Client: What chemical problem does this site on a putative hypothetical protein from Helicobacter pose?

The target sequence: MKFDKLQDKHCENIIKFLMQKKKSFILWCKIDEVSFDPPLPASILQDFRPISPFVLAGYTFESLALTERGISFEAGFGSENIGSIVEMDLSSILQIAITVGEKESVIFVRLDSKKIFVEESLEEEEMKRSMEAILSNPHNKQYL

The starting minibinder: MTREELAEYARRVIERAKANREKLPNPGVAIRHLEIALRDYEAGGRTSDAELEKRAELVESYL

The predicted pose of the binder on its target:
Amino acid sequence: MKFDKLQDKHCENIIKFLMQKKKSFILWCKIDEVSFDPPLPASILQDFRPISPFVLAGYTFESLALTERGISFEAGFGSENIGSIVEMDLSSILQIAITVGEKESVIFVRLDSKKIFVEESLEEEEMKRSMEAILSNPHNKQYL
Amino acid sequence: MTREELAEYARRVIERAKANREKLPNPGVAIRHLEIALRDYEAGGRTSDAELEKRAELVESYL
């Protein structure tokens, strides 16, 4: 199983648990990968950051479903409370947070699988750079 | 509940919701969300018995 698919499964399992326990939560999502039906007006869309939160509480939480794509829920937007069905792939979810008392706790974080593989090779790059510095700097004065 | 009974239940809830739009938080969206689920269910799509029932019950709880 690829690491990204493992993370998607972890994300799904956490959401299932929160649904079972009826615990409200916050999703931090890549907004350009989220679908809105009906589409939201540009005036609302322009206010979203590239990574935006959705608060799954109250009716929005109650409307939450696991779908074949990932998840869907109903939400209202803007001062006019423009309604839309929000749907996204699990891969679009970067963090899940809950509130315990007054504190927000992050309970899921998606890690970049390319960064993990790069970290395994980073030790090799650091060793090469250290060796090059030793060989090219006999005075030990210039550390580039 | 049979598939036919569940589908009929969902249809009745949709009809009631359309007649009582003011009771729903986002009536256009709530009704369409349930209609999409029912259509998918009757077409043999991915909507399960449990999912359709849950969506119908959610809407009905406001009526």

Consultant: A binder must cover nonpolar side chains, including the target's Y59 and I85, while accommodating acids such as D37 and E74, which are costly to shield from water. Every structure and outcome here is predicted, and none is measured. Each round is compared with the reference, the best design so far.

Client: Round 1 makes P25N and E51F. The binder's loop residue P25 rests on target Y59, while E51 in helix 3 has no stable contact. Is the pair beneficial?

Consultant: No, it is predicted to be detrimental, and no reliable binding pose emerges. Losing proline's rigidity may loosen the loop, though either mutation could be responsible.

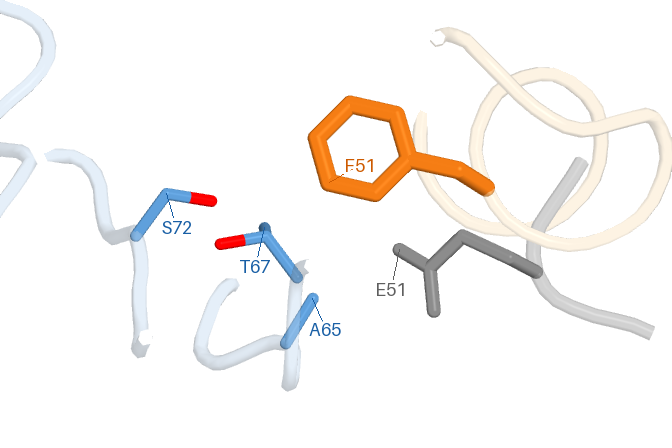
E51F near target A65, T67 and S72, with the old side chain gray, the new one orange and target residues blue. Here and below, any dashes link polar atoms that lie close in one sampled model; some don't hold up in repeat predictions, and the text doesn't count them.

Client: Binder loop residue R46 lies against target E68, and R55 in helix 3 grazes target S63, A65 and S72. Would R46N with R55T hold more firmly?

Consultant: No, less firmly in the prediction, with the placement uncertain. Removing two positive charges plausibly reduces attraction to this acidic surface.

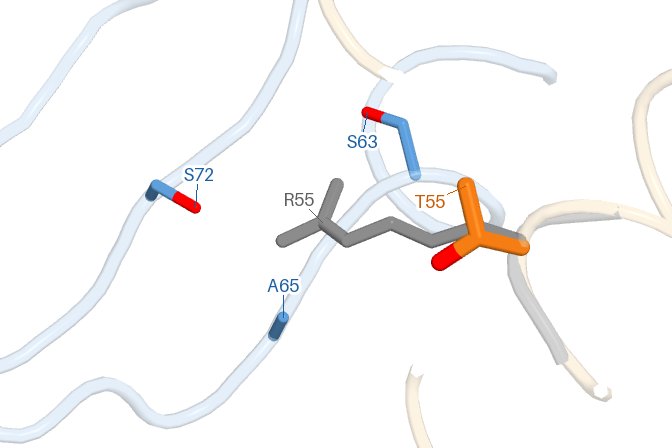
R55T overlaid on the earlier pose, with target S63, A65 and S72.

Client: Binder loop residue N26 brushes target N81 and G83, and L58 in helix 3 sits against target Y59, E62 and S63. Do N26D and L58P strengthen or weaken the complex?

Consultant: They weaken the modelled complex, leaving no dependable pose. Proline may disrupt helix 3, and aspartate may be repelled by the target's acids.

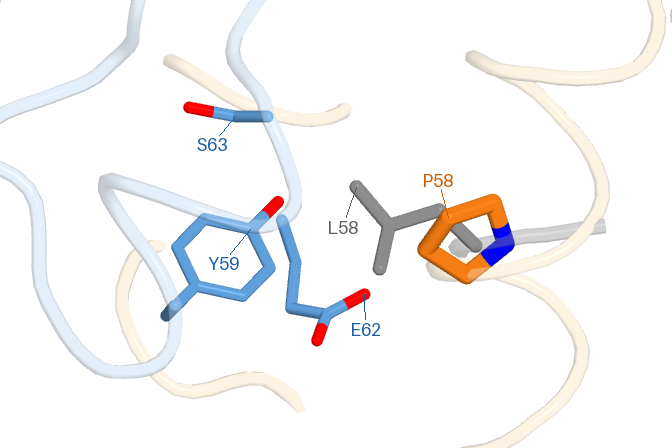
L58P overlaid on the earlier pose, with target Y59, E62 and S63.

Client: I'm considering ordering R32A with R46N. In binder helix 2, R32 forms a salt bridge and a backbone hydrogen bond with target D37, while R46 meets target E68. Better or worse?

Consultant: Worse; predicted binding drops, and the new contacts are uncertain. Alanine cannot keep the salt bridge, but R46N also features in round 2 and may share the blame.

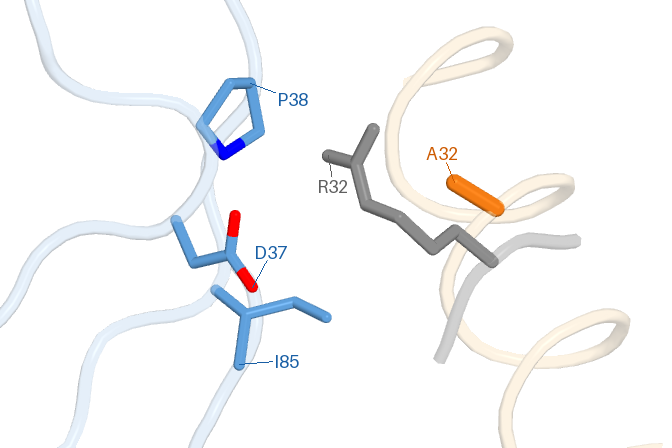
R32A with target D37, P38 and I85.

Client: Can I order P25M with R32Y without losing binding? They replace the proline on target Y59 and the arginine on target D37.

Consultant: No, binding is expected to drop, and the binder finds no convincing position. Tyrosine lacks the charge to pair with D37, and methionine may leave the loop floppier.

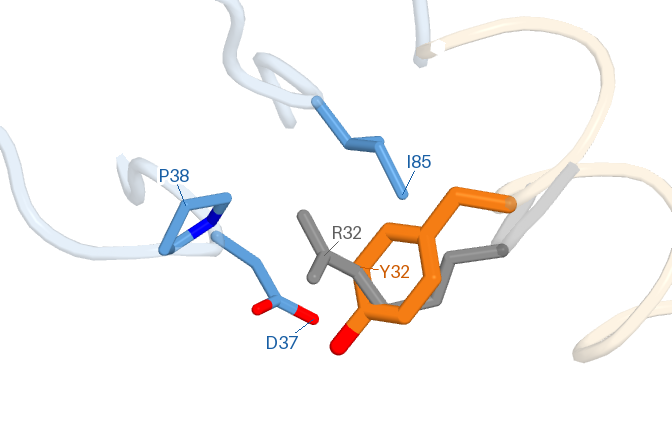
R32Y overlaid on the earlier pose, with target D37, P38 and I85.

Client: Round 6 makes P25W and L58M, changing two residues that lean on target Y59. Does that benefit engagement?

Consultant: No, the computed effect is detrimental. Without a trustworthy pose the cause is unclear, but both replacements are hydrophobic, so shape may matter here.

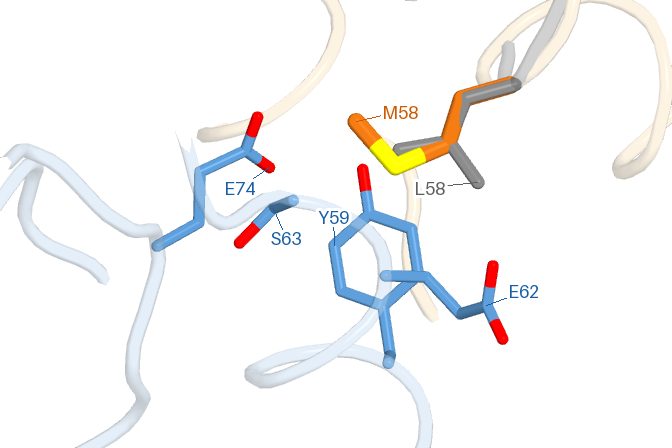
L58M overlaid on the earlier pose, with target Y59, E62, S63 and E74.

Client: Would P25N with N26R, in the loop touching target Y59, N81 and G83, give a firmer hold?

Consultant: No, a looser one is predicted, with no clear arrangement. Every pair replacing P25 so far loses ground, which suggests that the proline matters without isolating it.

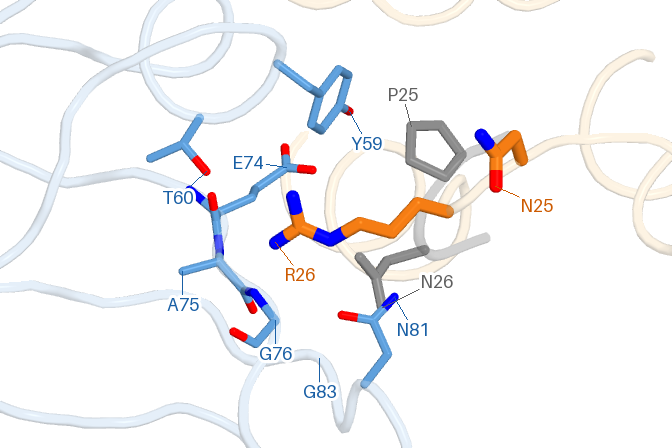
N26R and P25N overlaid on the earlier pose, near target Y59, N81 and G83.

Client: In binder helix 2, H33 hydrogen-bonds to target E74 and touches target I85. In helix 3, K54 hydrogen-bonds to the target's L64 backbone. Do H33K and K54M strengthen or weaken binding?

Consultant: They weaken predicted binding, and the pose is unresolved. Methionine cannot make lysine's hydrogen bond, and lysine may substitute poorly for the histidine ring. The starting design remains the reference.

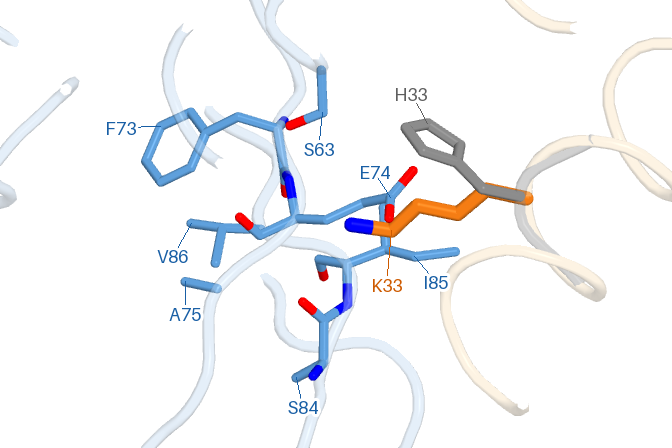
H33K overlaid on the earlier pose, near target S63, E74 and I85.

Client: Round 9 pairs H33R, replacing that histidine on target E74 and I85, with T47I, at a loop position lacking stable contacts. Is this a better or worse design to order?

Consultant: Far better; predicted binding improves greatly, and this becomes the reference. R33 forms a salt bridge with target E74, hydrogen-bonds to the target's S72 side chain and S63 and S72 backbones, and lies against its F73 and I85. Binder N26 also gains a hydrogen bond to the target's N81 backbone. I47 stays out of steady contact, so arginine is the likelier cause: its long side chain ends in a charged group that can donate several hydrogen bonds at once.

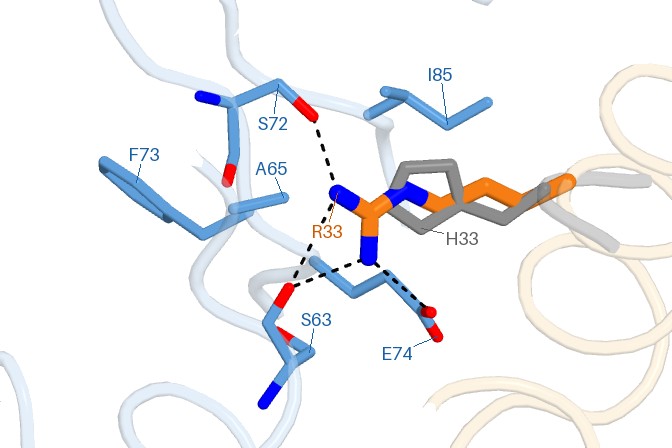
H33R with target S63, S72, F73, E74 and I85.

Client: Can I safely add A30Y and L58S? A30 in binder helix 2 skims target Y59 and E74, and L58 covers target Y59, E62 and S63.

Consultant: No, expected binding falls sharply, with no credible pose. Tyrosine may crowd the interface, while serine gives up leucine's nonpolar surface.

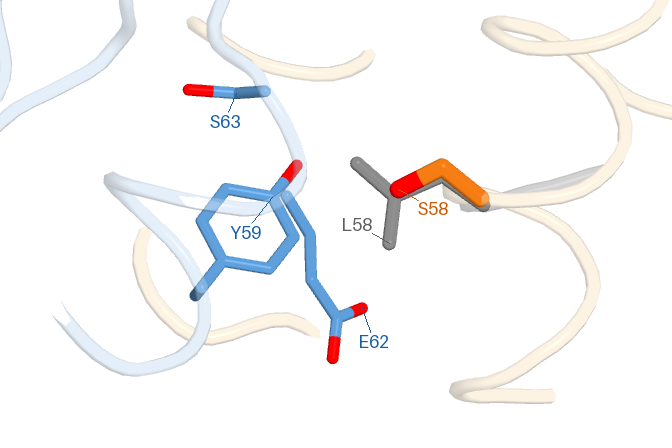
L58S overlaid on the earlier pose, with target Y59, E62 and S63.

Client: E35K and I36R change two helix 2 residues with no consistent target contact. Are they beneficial?

Consultant: Yes, they are predicted to help, and both join the reference. R36 forms salt bridges with target D37 and E87 and rests on target I85. Binder R32 adds packing against target P38 and I85, and R33 against target S72. Reaching two acids probably explains the gain, though K35, with no steady contact, may help through overall charge.

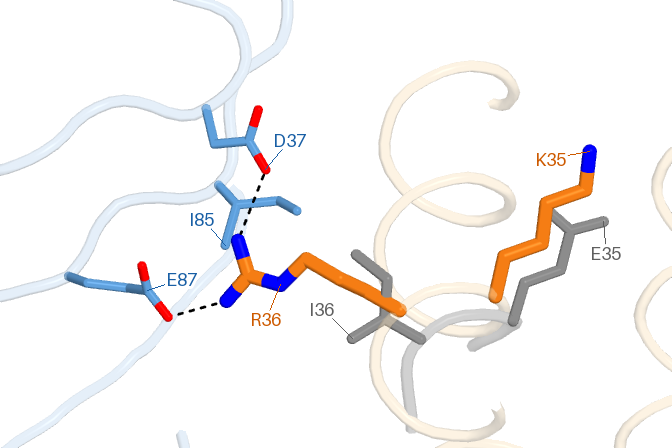
I36R and E35K with target D37, I85 and E87.

Client: In binder helix 2, V29 nestles against target E74, G83, S84 and I85, while A30 grazes target Y59 and E74. Would V29M with A30G grip more firmly?

Consultant: No, far less firmly, according to the prediction. M29 keeps valine's partners and adds target P38, and the G30 backbone hydrogen-bonds to target E74, but binder R32 loses its packing on target D37. These contacts hardly explain so large a drop; glycine may destabilize the helix.

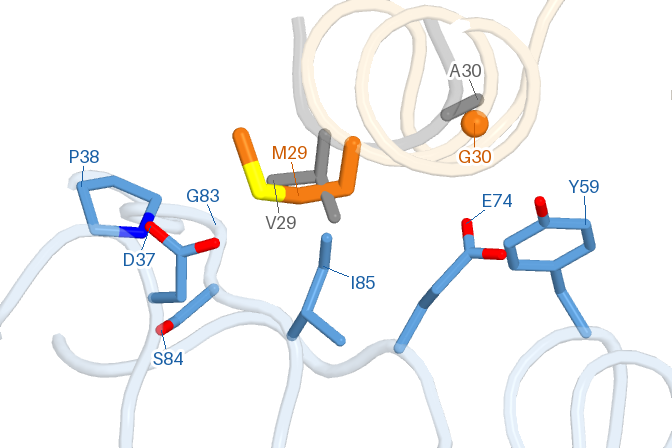
V29M and A30G near target D37, P38, E74 and I85.

Client: R33L and L58F replace the arginine bonded to target S63, S72 and E74 and the leucine on target Y59. Is the complex stronger or weaker?

Consultant: Much weaker as modelled, with no settled pose. Leucine cannot supply arginine's polar bonds, probably a major loss, and phenylalanine may fit poorly.

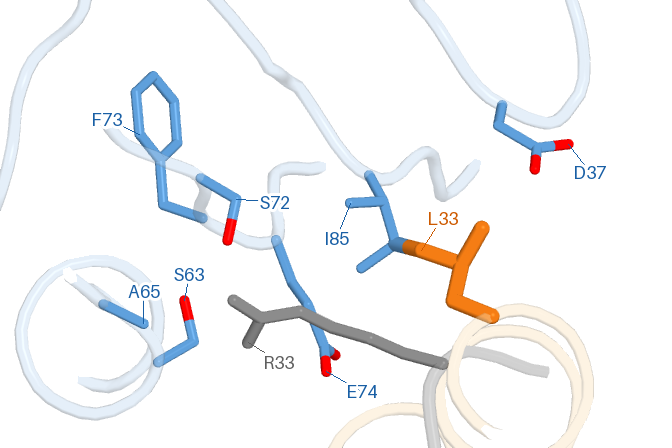
R33L near target S63, S72, E74 and I85.

Client: Suppose I order V29T with R33H, changing the valine on target G83 to I85 and the arginine paired with target E74. Better or worse?

Consultant: Far worse in predicted binding. T29 keeps target E74 and S84 but loses G83 and I85. H33 hydrogen-bonds to target S72 and E74, yet lacks the salt bridge and the bonds to the backbone. Both reduced packing and histidine's shorter, mostly neutral side chain could contribute.

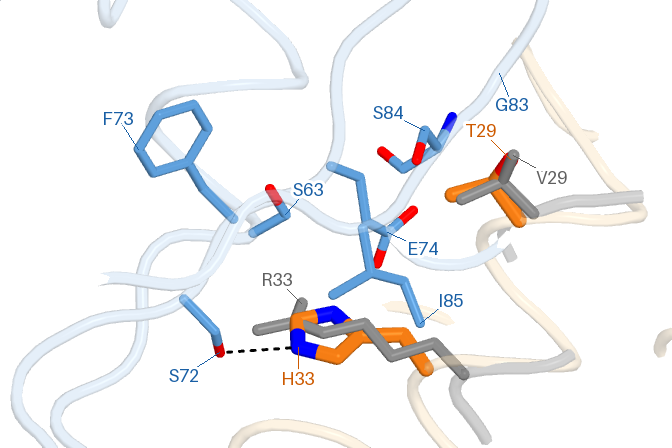
R33H and V29T near target S63, S72, E74, S84 and I85.

Client: Can I order Y41V in helix 2 with E57R in helix 3 without losing binding? Neither original residue has a lasting target contact.

Consultant: Yes, binding is expected to improve, and both enter the reference. Neither new residue makes steady contact, although the binder's P25 backbone gains a hydrogen bond to target N81. Direct contacts leave the cause open; extra positive charge may suit the acidic target.

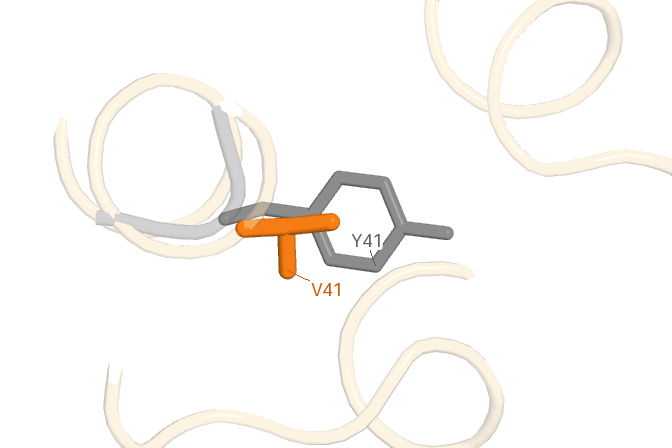
Y41V, with no target residue close enough to draw.

Client: Round 16 makes V29A and R33L, where both original residues touch target E74 and I85. Is that beneficial?

Consultant: No, it is predicted to be highly detrimental, and the binder cannot be placed reliably. Alanine probably leaves a gap, while leucine offers the acid no partner.

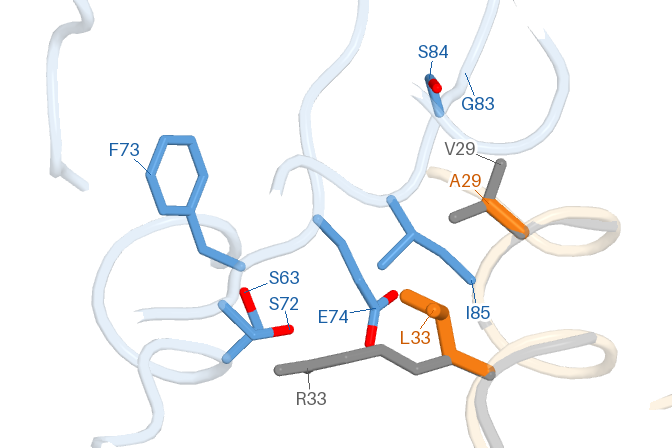
R33L and V29A overlaid on the earlier pose, near target S72, E74 and I85.

Client: Do V29R and A30R strengthen or weaken the complex? They replace the valine against target G83 to I85 and the alanine beside target Y59 and E74.

Consultant: They greatly weaken it in the prediction, leaving its geometry uncertain. Two long side chains probably overcrowd this spot, however suitable their charge.

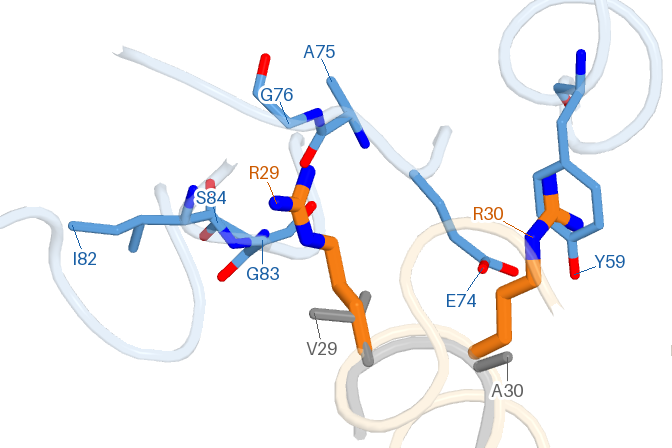
V29R and A30R overlaid on the earlier pose, near target Y59, E74 and G83.

Client: Which design is best overall?

Consultant: The round 15 design, carrying H33R, E35K, I36R, Y41V, T47I and E57R. It has a confidently modelled interface and is predicted to bind far better than the start.

Its sequence: MTREELAEYARRVIERAKANREKLPNPGVAIRRLKRALRDVEAGGRISDAELEKRARLVESYL

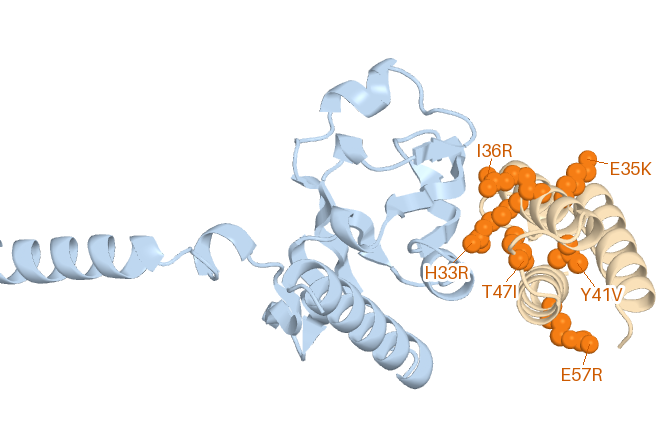
The final complex, with the target pale blue, the binder pale orange and side chains that differ from the start as orange spheres.

Client: What does this target want from a binder?

Consultant: The predictions favor arginines along helix 2 that reach the acids on the target's strands: binder R32 to D37, R33 to E74 and nearby backbone, and R36 to D37 and E87. All three also lie against target I85. Beside them, compact nonpolar residues, V29 and A30, are favored.

Binder P25, L58 and Y62 cover target Y59, while P25 and N26 hydrogen-bond to target N81, Y62 to target E62, and R46 meets target E68. Because the mutations all come in pairs, these individual preferences remain inferences. The predictions argue against removing interface arginines, replacing P25 or L58, crowding positions 29 and 30, or putting proline or glycine into the contacting helices.